# Side-chain changes in a minibinder against a *Rhodopseudomonas* DUF1488 protein

The surface covered by the binder on the *Rhodopseudomonas* DUF1488 domain-containing protein is a patch of β-strands bordered by loops and helices. Hydrophobic and small polar side chains line the strands, while several arginines lie in the surrounding loops.

Target sequence: MALTSGKFRSYDCDRSVVLFSMMDDDTEIDCAVSTTAMDALEGAARTPANQREPQFMRLRASIEALAAQKFLKSELEGHPAGIILRSIDVRK

Starting minibinder, 93 residues: DEELLRILKRFYPRFLKRLNEAKGNEEEVRYEKISFSEQVINSFAFYGLSEEIKKYLKAFKKALRSLKDKTDFSEKEFFSLFERLLEVVEKEV

Backbone model:
């Protein structure tokens, strides 16, 4: 089952993630991607808070592919359960 | 939440093992501390935060920043932060 794109939600500075969603048919799946992981994906040392949404949009295809892979493995966390992408998930 | 506590407790022994394996390689040690800090902070993505937990996450974010900037940070304080965070999470579950 492949996930499709959802939407950008917000930058969560307390938890150091960008929050976004993906769709499993009509079901919205909560997702988060580590800001450290996003910086690693594009080779950035530091990204200001106001640049996190543009950064996500630049990396969106890569991030969404990784989230879909984790979803296929049923690797969800939290309440409500969602996908968390960390640097280990983007590193090969 | 018991799931969150279990997840955090799983990260710690793996981190200690990898840290010991990296002993003598300053860059690998720094990388392992960065990775662990990220794992801890991001694990709260889909959980509510008490004010006390927010304080510890802020301290972890500061530690992560110092590690990335290669500035001094007390290793003893770093481990103490995690142990205290676990105590707060355990008490709140």
């Amino acid at each position: 089952m492949a996930l499709t794109s959802g939407k950008f939600r917000s930058y969560d500075c307390d938890r150091s993630v960008v929050l976004f969603s993906m769709m499993d048919d009509d079901t919205e799946i909560d997702c988060a991607v580590s800001t450290t992981a996003m910086d690693a994906l594009e080779g950035a040392a530091r990204t200001p808070a106001n640049q996190r949404e543009p950064q996500f949009m630049r990396l969106r295809a890569s991030i969404e592919a990784l989230a879909a892979q984790k979803f296929l493995k049923s690797e969800l966390e939290g309440h409500p359960a969602g996908i968390i992408l960390r640097s280990i998930d983007v590193r090969k | 939440d018991e799931e969150l506590l279990r997840i955090l407790k799983r990260f710690y022994p793996r981190f200690l093992k990898r840290l010991n394996e990296a002993k003598g390689n300053e860059e690998e040690v720094r990388y392992e501390k960065i990775s662990f800090s990220e794992q801890v902070i991001n694990s709260f993505a889909f959980y509510g935060l008490s004010e006390e937990i927010k304080k510890y996450l802020k301290a972890f974010k500061k530690a992560l920043r110092s590690l990335k900037d290669k500035t001094d940070f007390s290793e003893k304080e770093f481990f103490s932060l995690f142990e205290r965070l676990l105590e707060v999470v355990e008490k709140e579950v």

All structures and binding outcomes were computed, and none was tested experimentally. Each trial altered the best design so far, termed the reference.

## 1. N42T

N42T was predicted to bind more strongly than the starting design and became the reference. In helix 2, Asn42 had hydrogen-bonded to the target's Ser34 and the backbone of Arg15 and Ser16. Threonine exchanged these bonds for one to target Arg86 while still resting against Val17 and Ser34. Its compact, partly nonpolar side chain may suit this mixed surface better.

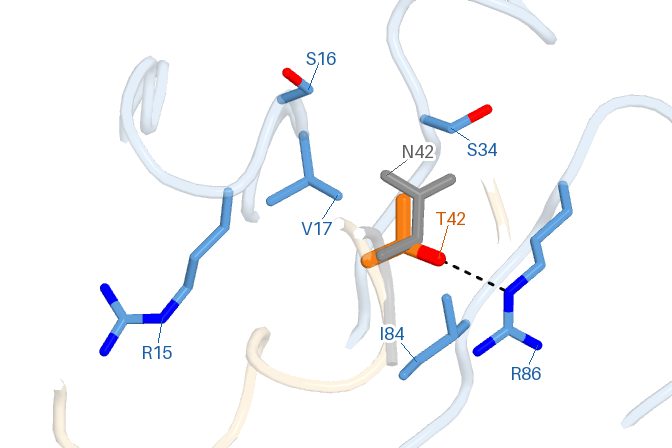
N42T, with the old side chain in gray, the new in orange, and target residues including Val17, Ser34 and Arg86 in blue. Dashes in these pictures mark polar contacts in a single prediction; the text counts only contacts that most of the models share.

## 2. F46L

Set against the reference, the F46L variant was a weaker predicted binder and was dropped. From a binder loop, Phe46 had spread across target Asp30, Cys31, Ala32, Gly78, Gly82 and Ile84. Leucine kept the backbone hydrogen bond to target His79 but lost Cys31, Ala32 and Gly78, suggesting that the site favors a broad ring.

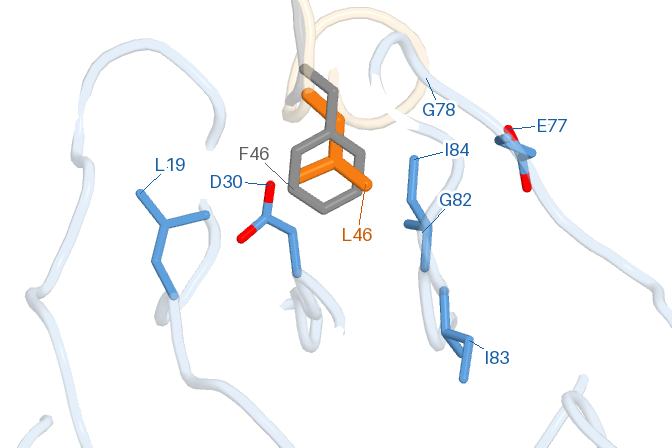
F46L beside target Asp30, Gly78, Gly82 and Ile84.

## 3. Y31Q+F44Q

Versus the reference, Y31Q+F44Q was modelled as much the weaker binder. In helix 2, Gln31 lost the hydrogen bond and packing that tyrosine had made with target Arg91, whereas Gln44 preserved the contacts with target Arg15. Binder Phe46 also lost its backbone bond to target His79. Neither change was isolated, and neither was kept.

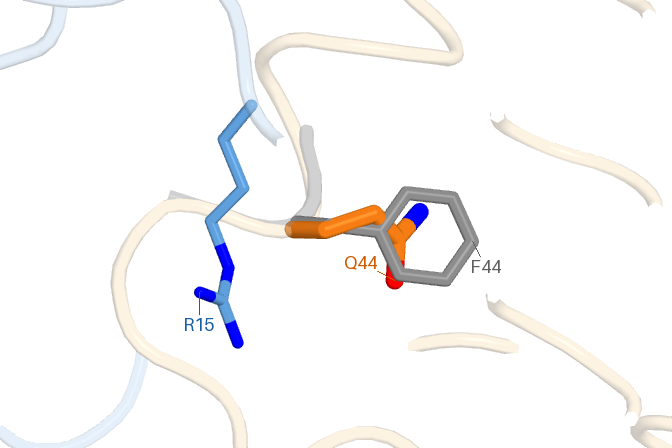
F44Q beside target Arg15.

## 4. D1Y

In the prediction, D1Y seemed to hurt binding severely. The binder's N-terminal aspartate had only grazed target His79 in the reference, and tyrosine found no lasting partner. Binder Phe46, however, lost its contacts with target Gly78 and His79, so the cost may have come from unsettling the fit against that loop.

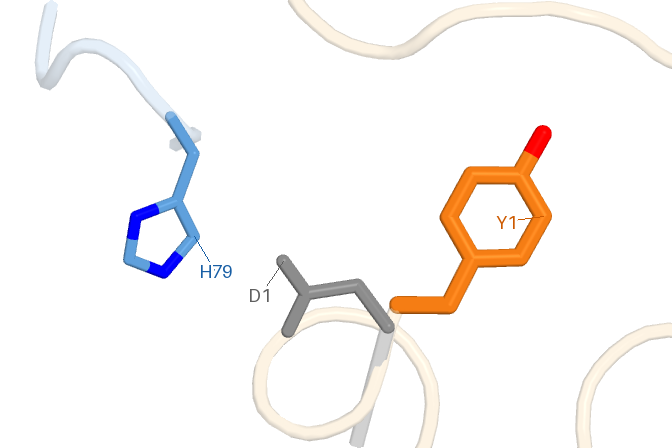
D1Y near target His79.

## 5. I41A

When modelled, I41A appeared to impair binding greatly. Ile41, in helix 2, had lain against target Arg15, which alanine scarcely reached. Hydrogen bonds from binder Ser43 to target Arg86 and from binder Lys68 to target Thr36 also disappeared. Arginine has a nonpolar stem, and covering it may help seat the whole binder.

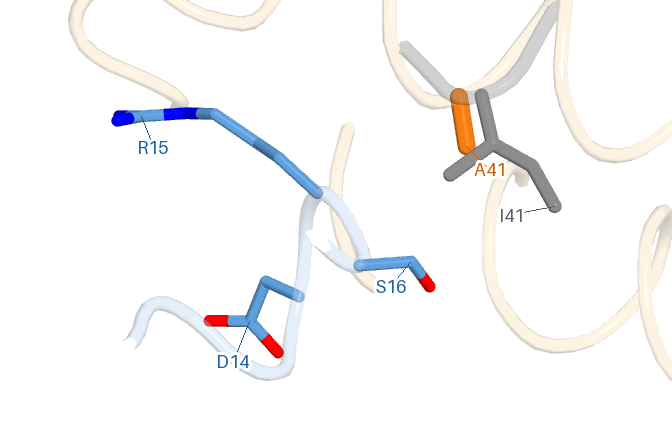
I41A beside target Asp14, Arg15 and Ser16.

## 6. S43I+Y47A

Predicted binding was stronger for S43I+Y47A than for the reference, and both changes were carried forward. In helix 2, Ile43 replaced serine's hydrogen bond to target Arg86 with packing against Glu77 and Gly78. In the following loop, Ala47 gave up tyrosine's contact with target Gly78 but kept the backbone bond to Arg15. Binder Asp1 and Glu3 now engaged target His79. The pair may have improved the fit to that loop, although this trial could not apportion the credit.

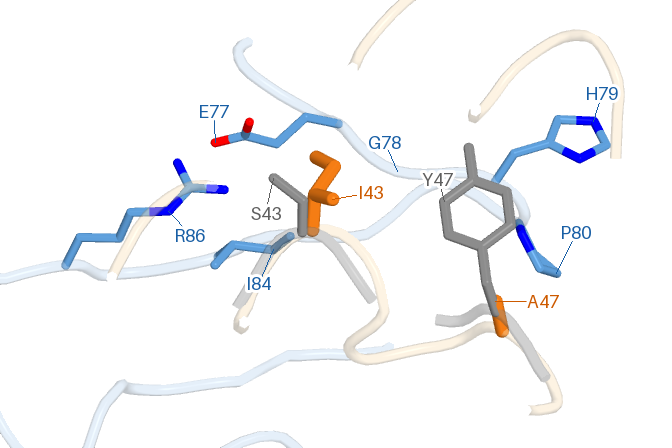
S43I+Y47A with target Glu77, Gly78, His79 and Arg86.

## 7. L49Q

The L49Q variant was a far weaker predicted binder than the new reference and could not be placed reliably on the target. Leu49, in a binder loop, had rested on target Arg15. A polar amide probably makes a poor substitute in that nonpolar contact.

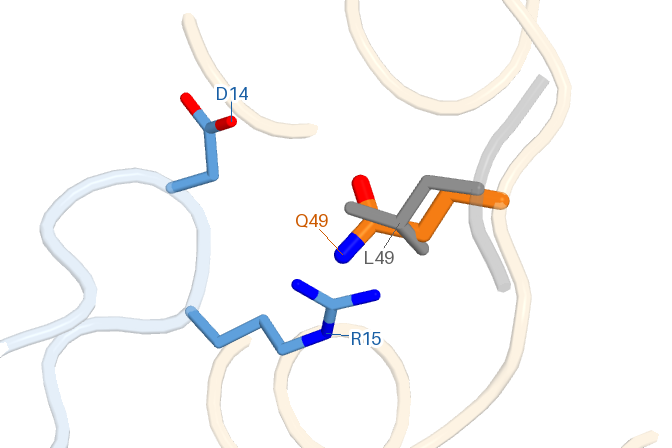
L49Q superimposed on the earlier design's pose, near target Asp14 and Arg15.

## 8. A45N+L49Q

Against the reference, A45N+L49Q was computed to be much the weaker binder, again without a dependable binding mode. Ala45, in the same loop as Leu49, had lightly contacted target Arg15, Leu19, Ala32 and Ile84. Asparagine might crowd that space, but L49Q had been damaging alone, so the trial showed only that A45N did not rescue it.

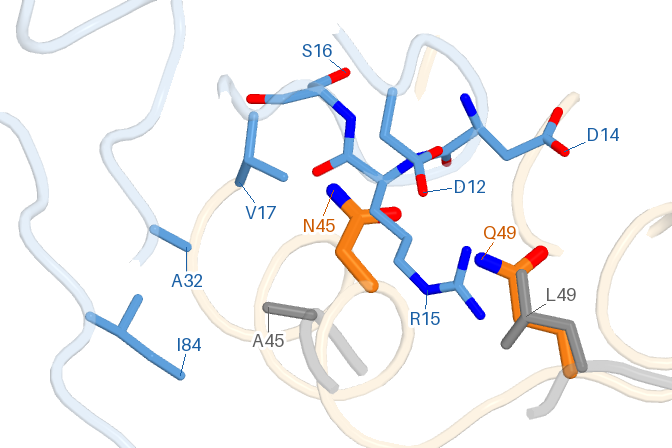
A45N+L49Q superimposed on the earlier design's pose, near target Arg15, Ala32 and Ile84.

## 9. S80E

S80E seemed to help predicted binding and joined the reference. Neither serine nor glutamate at this helix 4 position made a steady contact with the target, and binder Leu4 lost its packing against target Gly78. The contacts did not explain the gain.

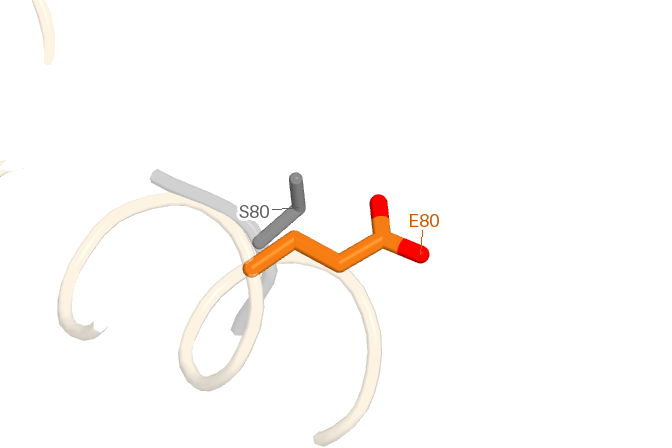
S80E, with no target residue close enough to be drawn.

## 10. I43S

Modelling the reversion I43S indicated impaired binding, so Ile43 stayed. Serine lost the packing against target Glu77 and Gly78 and only brushed Arg86, without recovering its former hydrogen bond. Binder Asp1 also released target His79, and binder Glu28 lost a salt bridge to target Arg91. This supported a contribution from isoleucine itself, at least alongside Ala47.

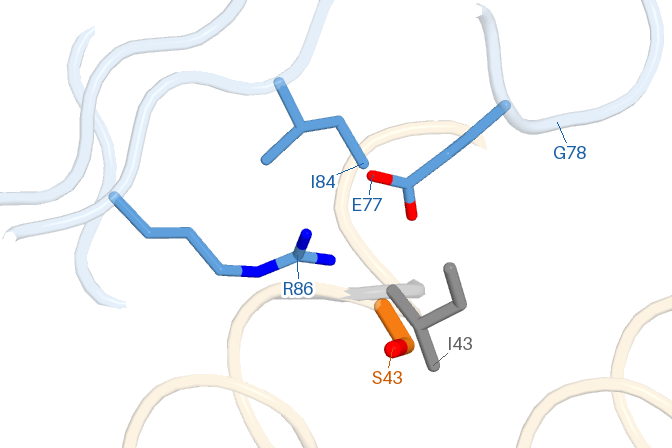
I43S beside target Glu77, Gly78, Ile84 and Arg86.

## 11. F79V

Relative to the reference, predicted binding for F79V was far weaker. Neither side chain at this helix 4 position engaged the target, yet the salt bridge from binder Lys54 to target Asp14 was lost. The large ring may support the binder's own fold, which would make the effect indirect.

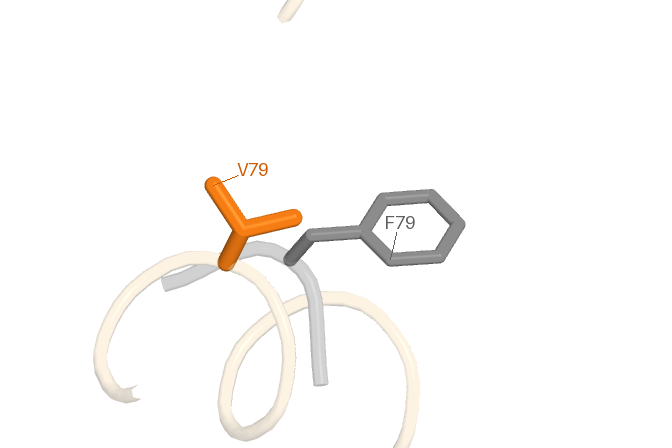
F79V, with no target residue within drawing range.

## 12. L64R

Compared with the reference, the L64R variant was a much weaker binder in the model. Leu64, in helix 3, had merely skimmed target Thr36, whereas arginine hydrogen-bonded to Ser16 and Thr36. Meanwhile, binder Lys68 stopped packing against Thr36, and binder Glu28 lost its bridge to target Arg91. The new bonds apparently did not repay the disturbance.

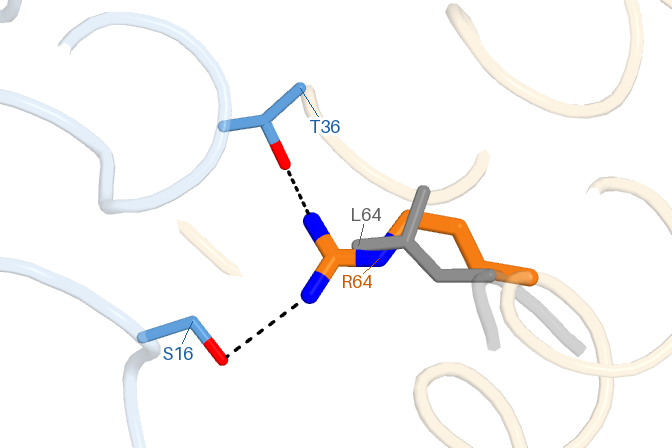
L64R beside target Ser16 and Thr36.

## 13. E28F+I41Y

Versus the reference, E28F+I41Y was expected to be by far the weaker binder. In helix 2, Phe28 forfeited glutamate's salt bridge to target Arg91 and gained no steady contact. Tyr41 still lay against target Arg15 and also reached Ser16. The lost charge pair, the added bulk or both could have been responsible.

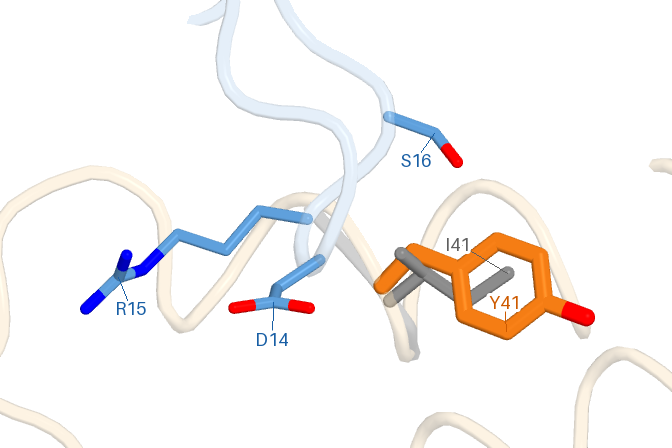
I41Y beside target Asp14, Arg15 and Ser16.

## 14. K58A

K58A seemed to hurt predicted binding badly, leaving the binder's placement uncertain. Lys58, in helix 3, had made no persistent contact with the target, so the interface contacts offered no explanation.

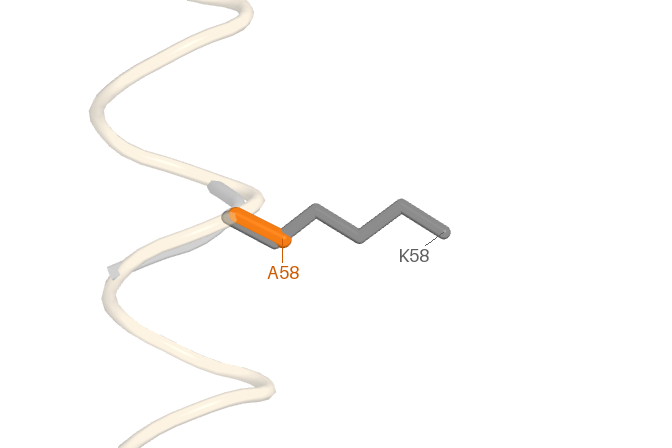
K58A superimposed on the earlier design's pose, with no target residue near enough to show.

## 15. L49I+F82M

As modelled, L49I+F82M appeared to impair binding substantially. Ile49 retained the loop's contact with target Arg15, and position 82, in helix 4, remained off the interface. Binder Asp1 nevertheless lost target His79, and binder Ile43 lost target Gly78. Either change might have shifted the binder's internal packing.

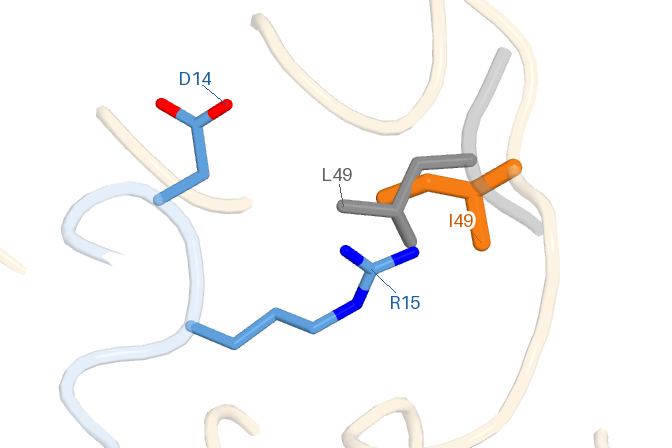
L49I beside target Asp14 and Arg15.

## 16. F44L

F44L was predicted to bind far more weakly than the reference and yielded no trustworthy arrangement of the complex. In the reference, Phe44 at the end of helix 2 held target Arg15 only through its backbone. Leucine could in principle make the same bond, so the ring probably helped position this part of the binder.

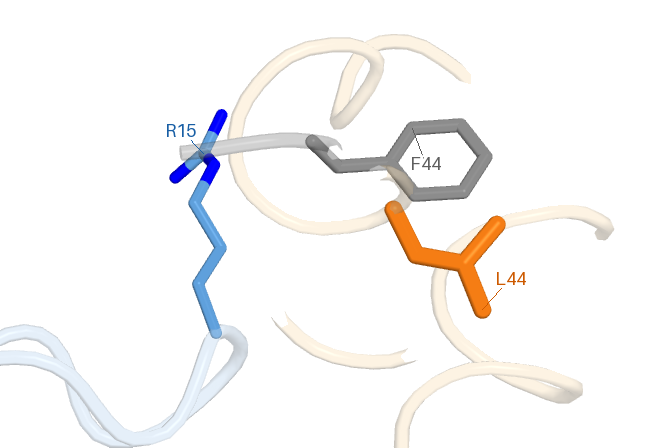
F44L superimposed on the earlier design's pose, near target Arg15.

## 17. E38L

Set against the reference, the E38L variant was a far weaker predicted binder, with no well-defined position on the target. Glu38, in helix 2, had hydrogen-bonded to target Ser34 and to the side chain and backbone of Ser87, while fitting against Thr36 and Arg86. A leucine side chain cannot accept those bonds, which likely accounted for the loss.

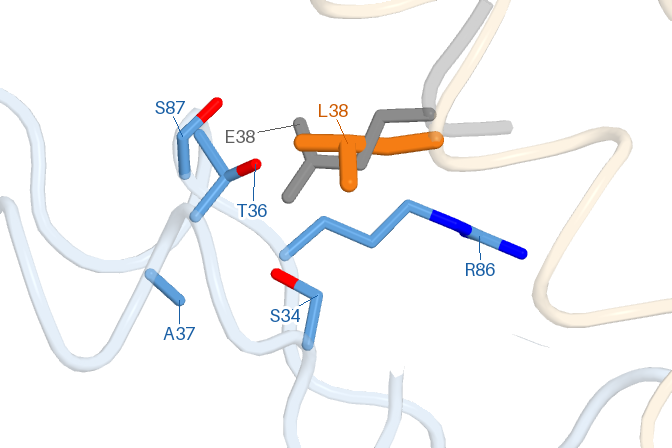
E38L superimposed on the earlier design's pose, near target Ser34, Thr36, Arg86 and Ser87.

## The resulting design and the target's preferences

The best design was that of trial 9, which carried N42T+S43I+Y47A+S80E. Its interface was modelled with confidence, and its predicted binding was far stronger than that of the starting design.

Final sequence: DEELLRILKRFYPRFLKRLNEAKGNEEEVRYEKISFSEQVITIFAFAGLSEEIKKYLKAFKKALRSLKDKTDFSEKEFFELFERLLEVVEKEV

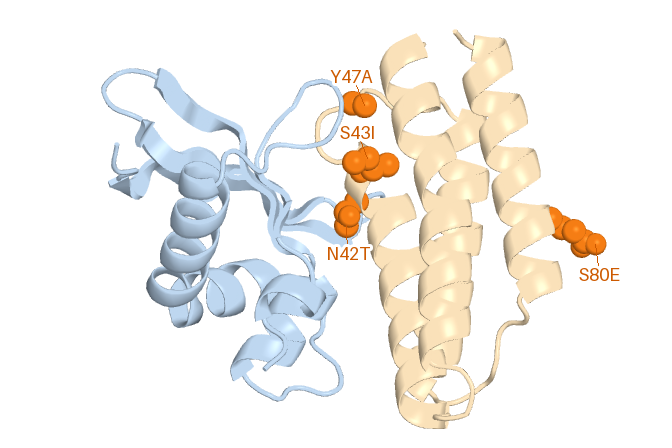
The final complex, with the target in pale blue, the binder in pale orange and the changed side chains as orange spheres.

The predictions favor an interface carried by the binder's helix 2 and the loop after it. They favor glutamate at position 38 to accept hydrogen bonds from target Ser34 and Ser87, threonine at 42 against target Val17 and Arg86, isoleucine at 43 against target Glu77 and Gly78, and a broad aromatic ring at 46 across the strands. Target Arg15 appears best met by aliphatic side chains, binder Ile41 and Leu49, together with backbone bonds from positions 44 and 47; alanine sufficed at 47. At the periphery, the favored design pairs binder Glu28, Lys54 and Asp69 with target Arg91, Asp14 and Arg46, respectively, though none of these bridges was tested alone.

The predictions disfavor a nonpolar residue at binder position 38, smaller side chains at 41, 43 or 46, a polar one at 49, tyrosine at the N-terminus and arginine at 64, despite its added hydrogen bonds. They also favor retaining binder Phe44, Lys58, Phe79 and Glu80, whose side chains mattered with little or no direct contact with the target.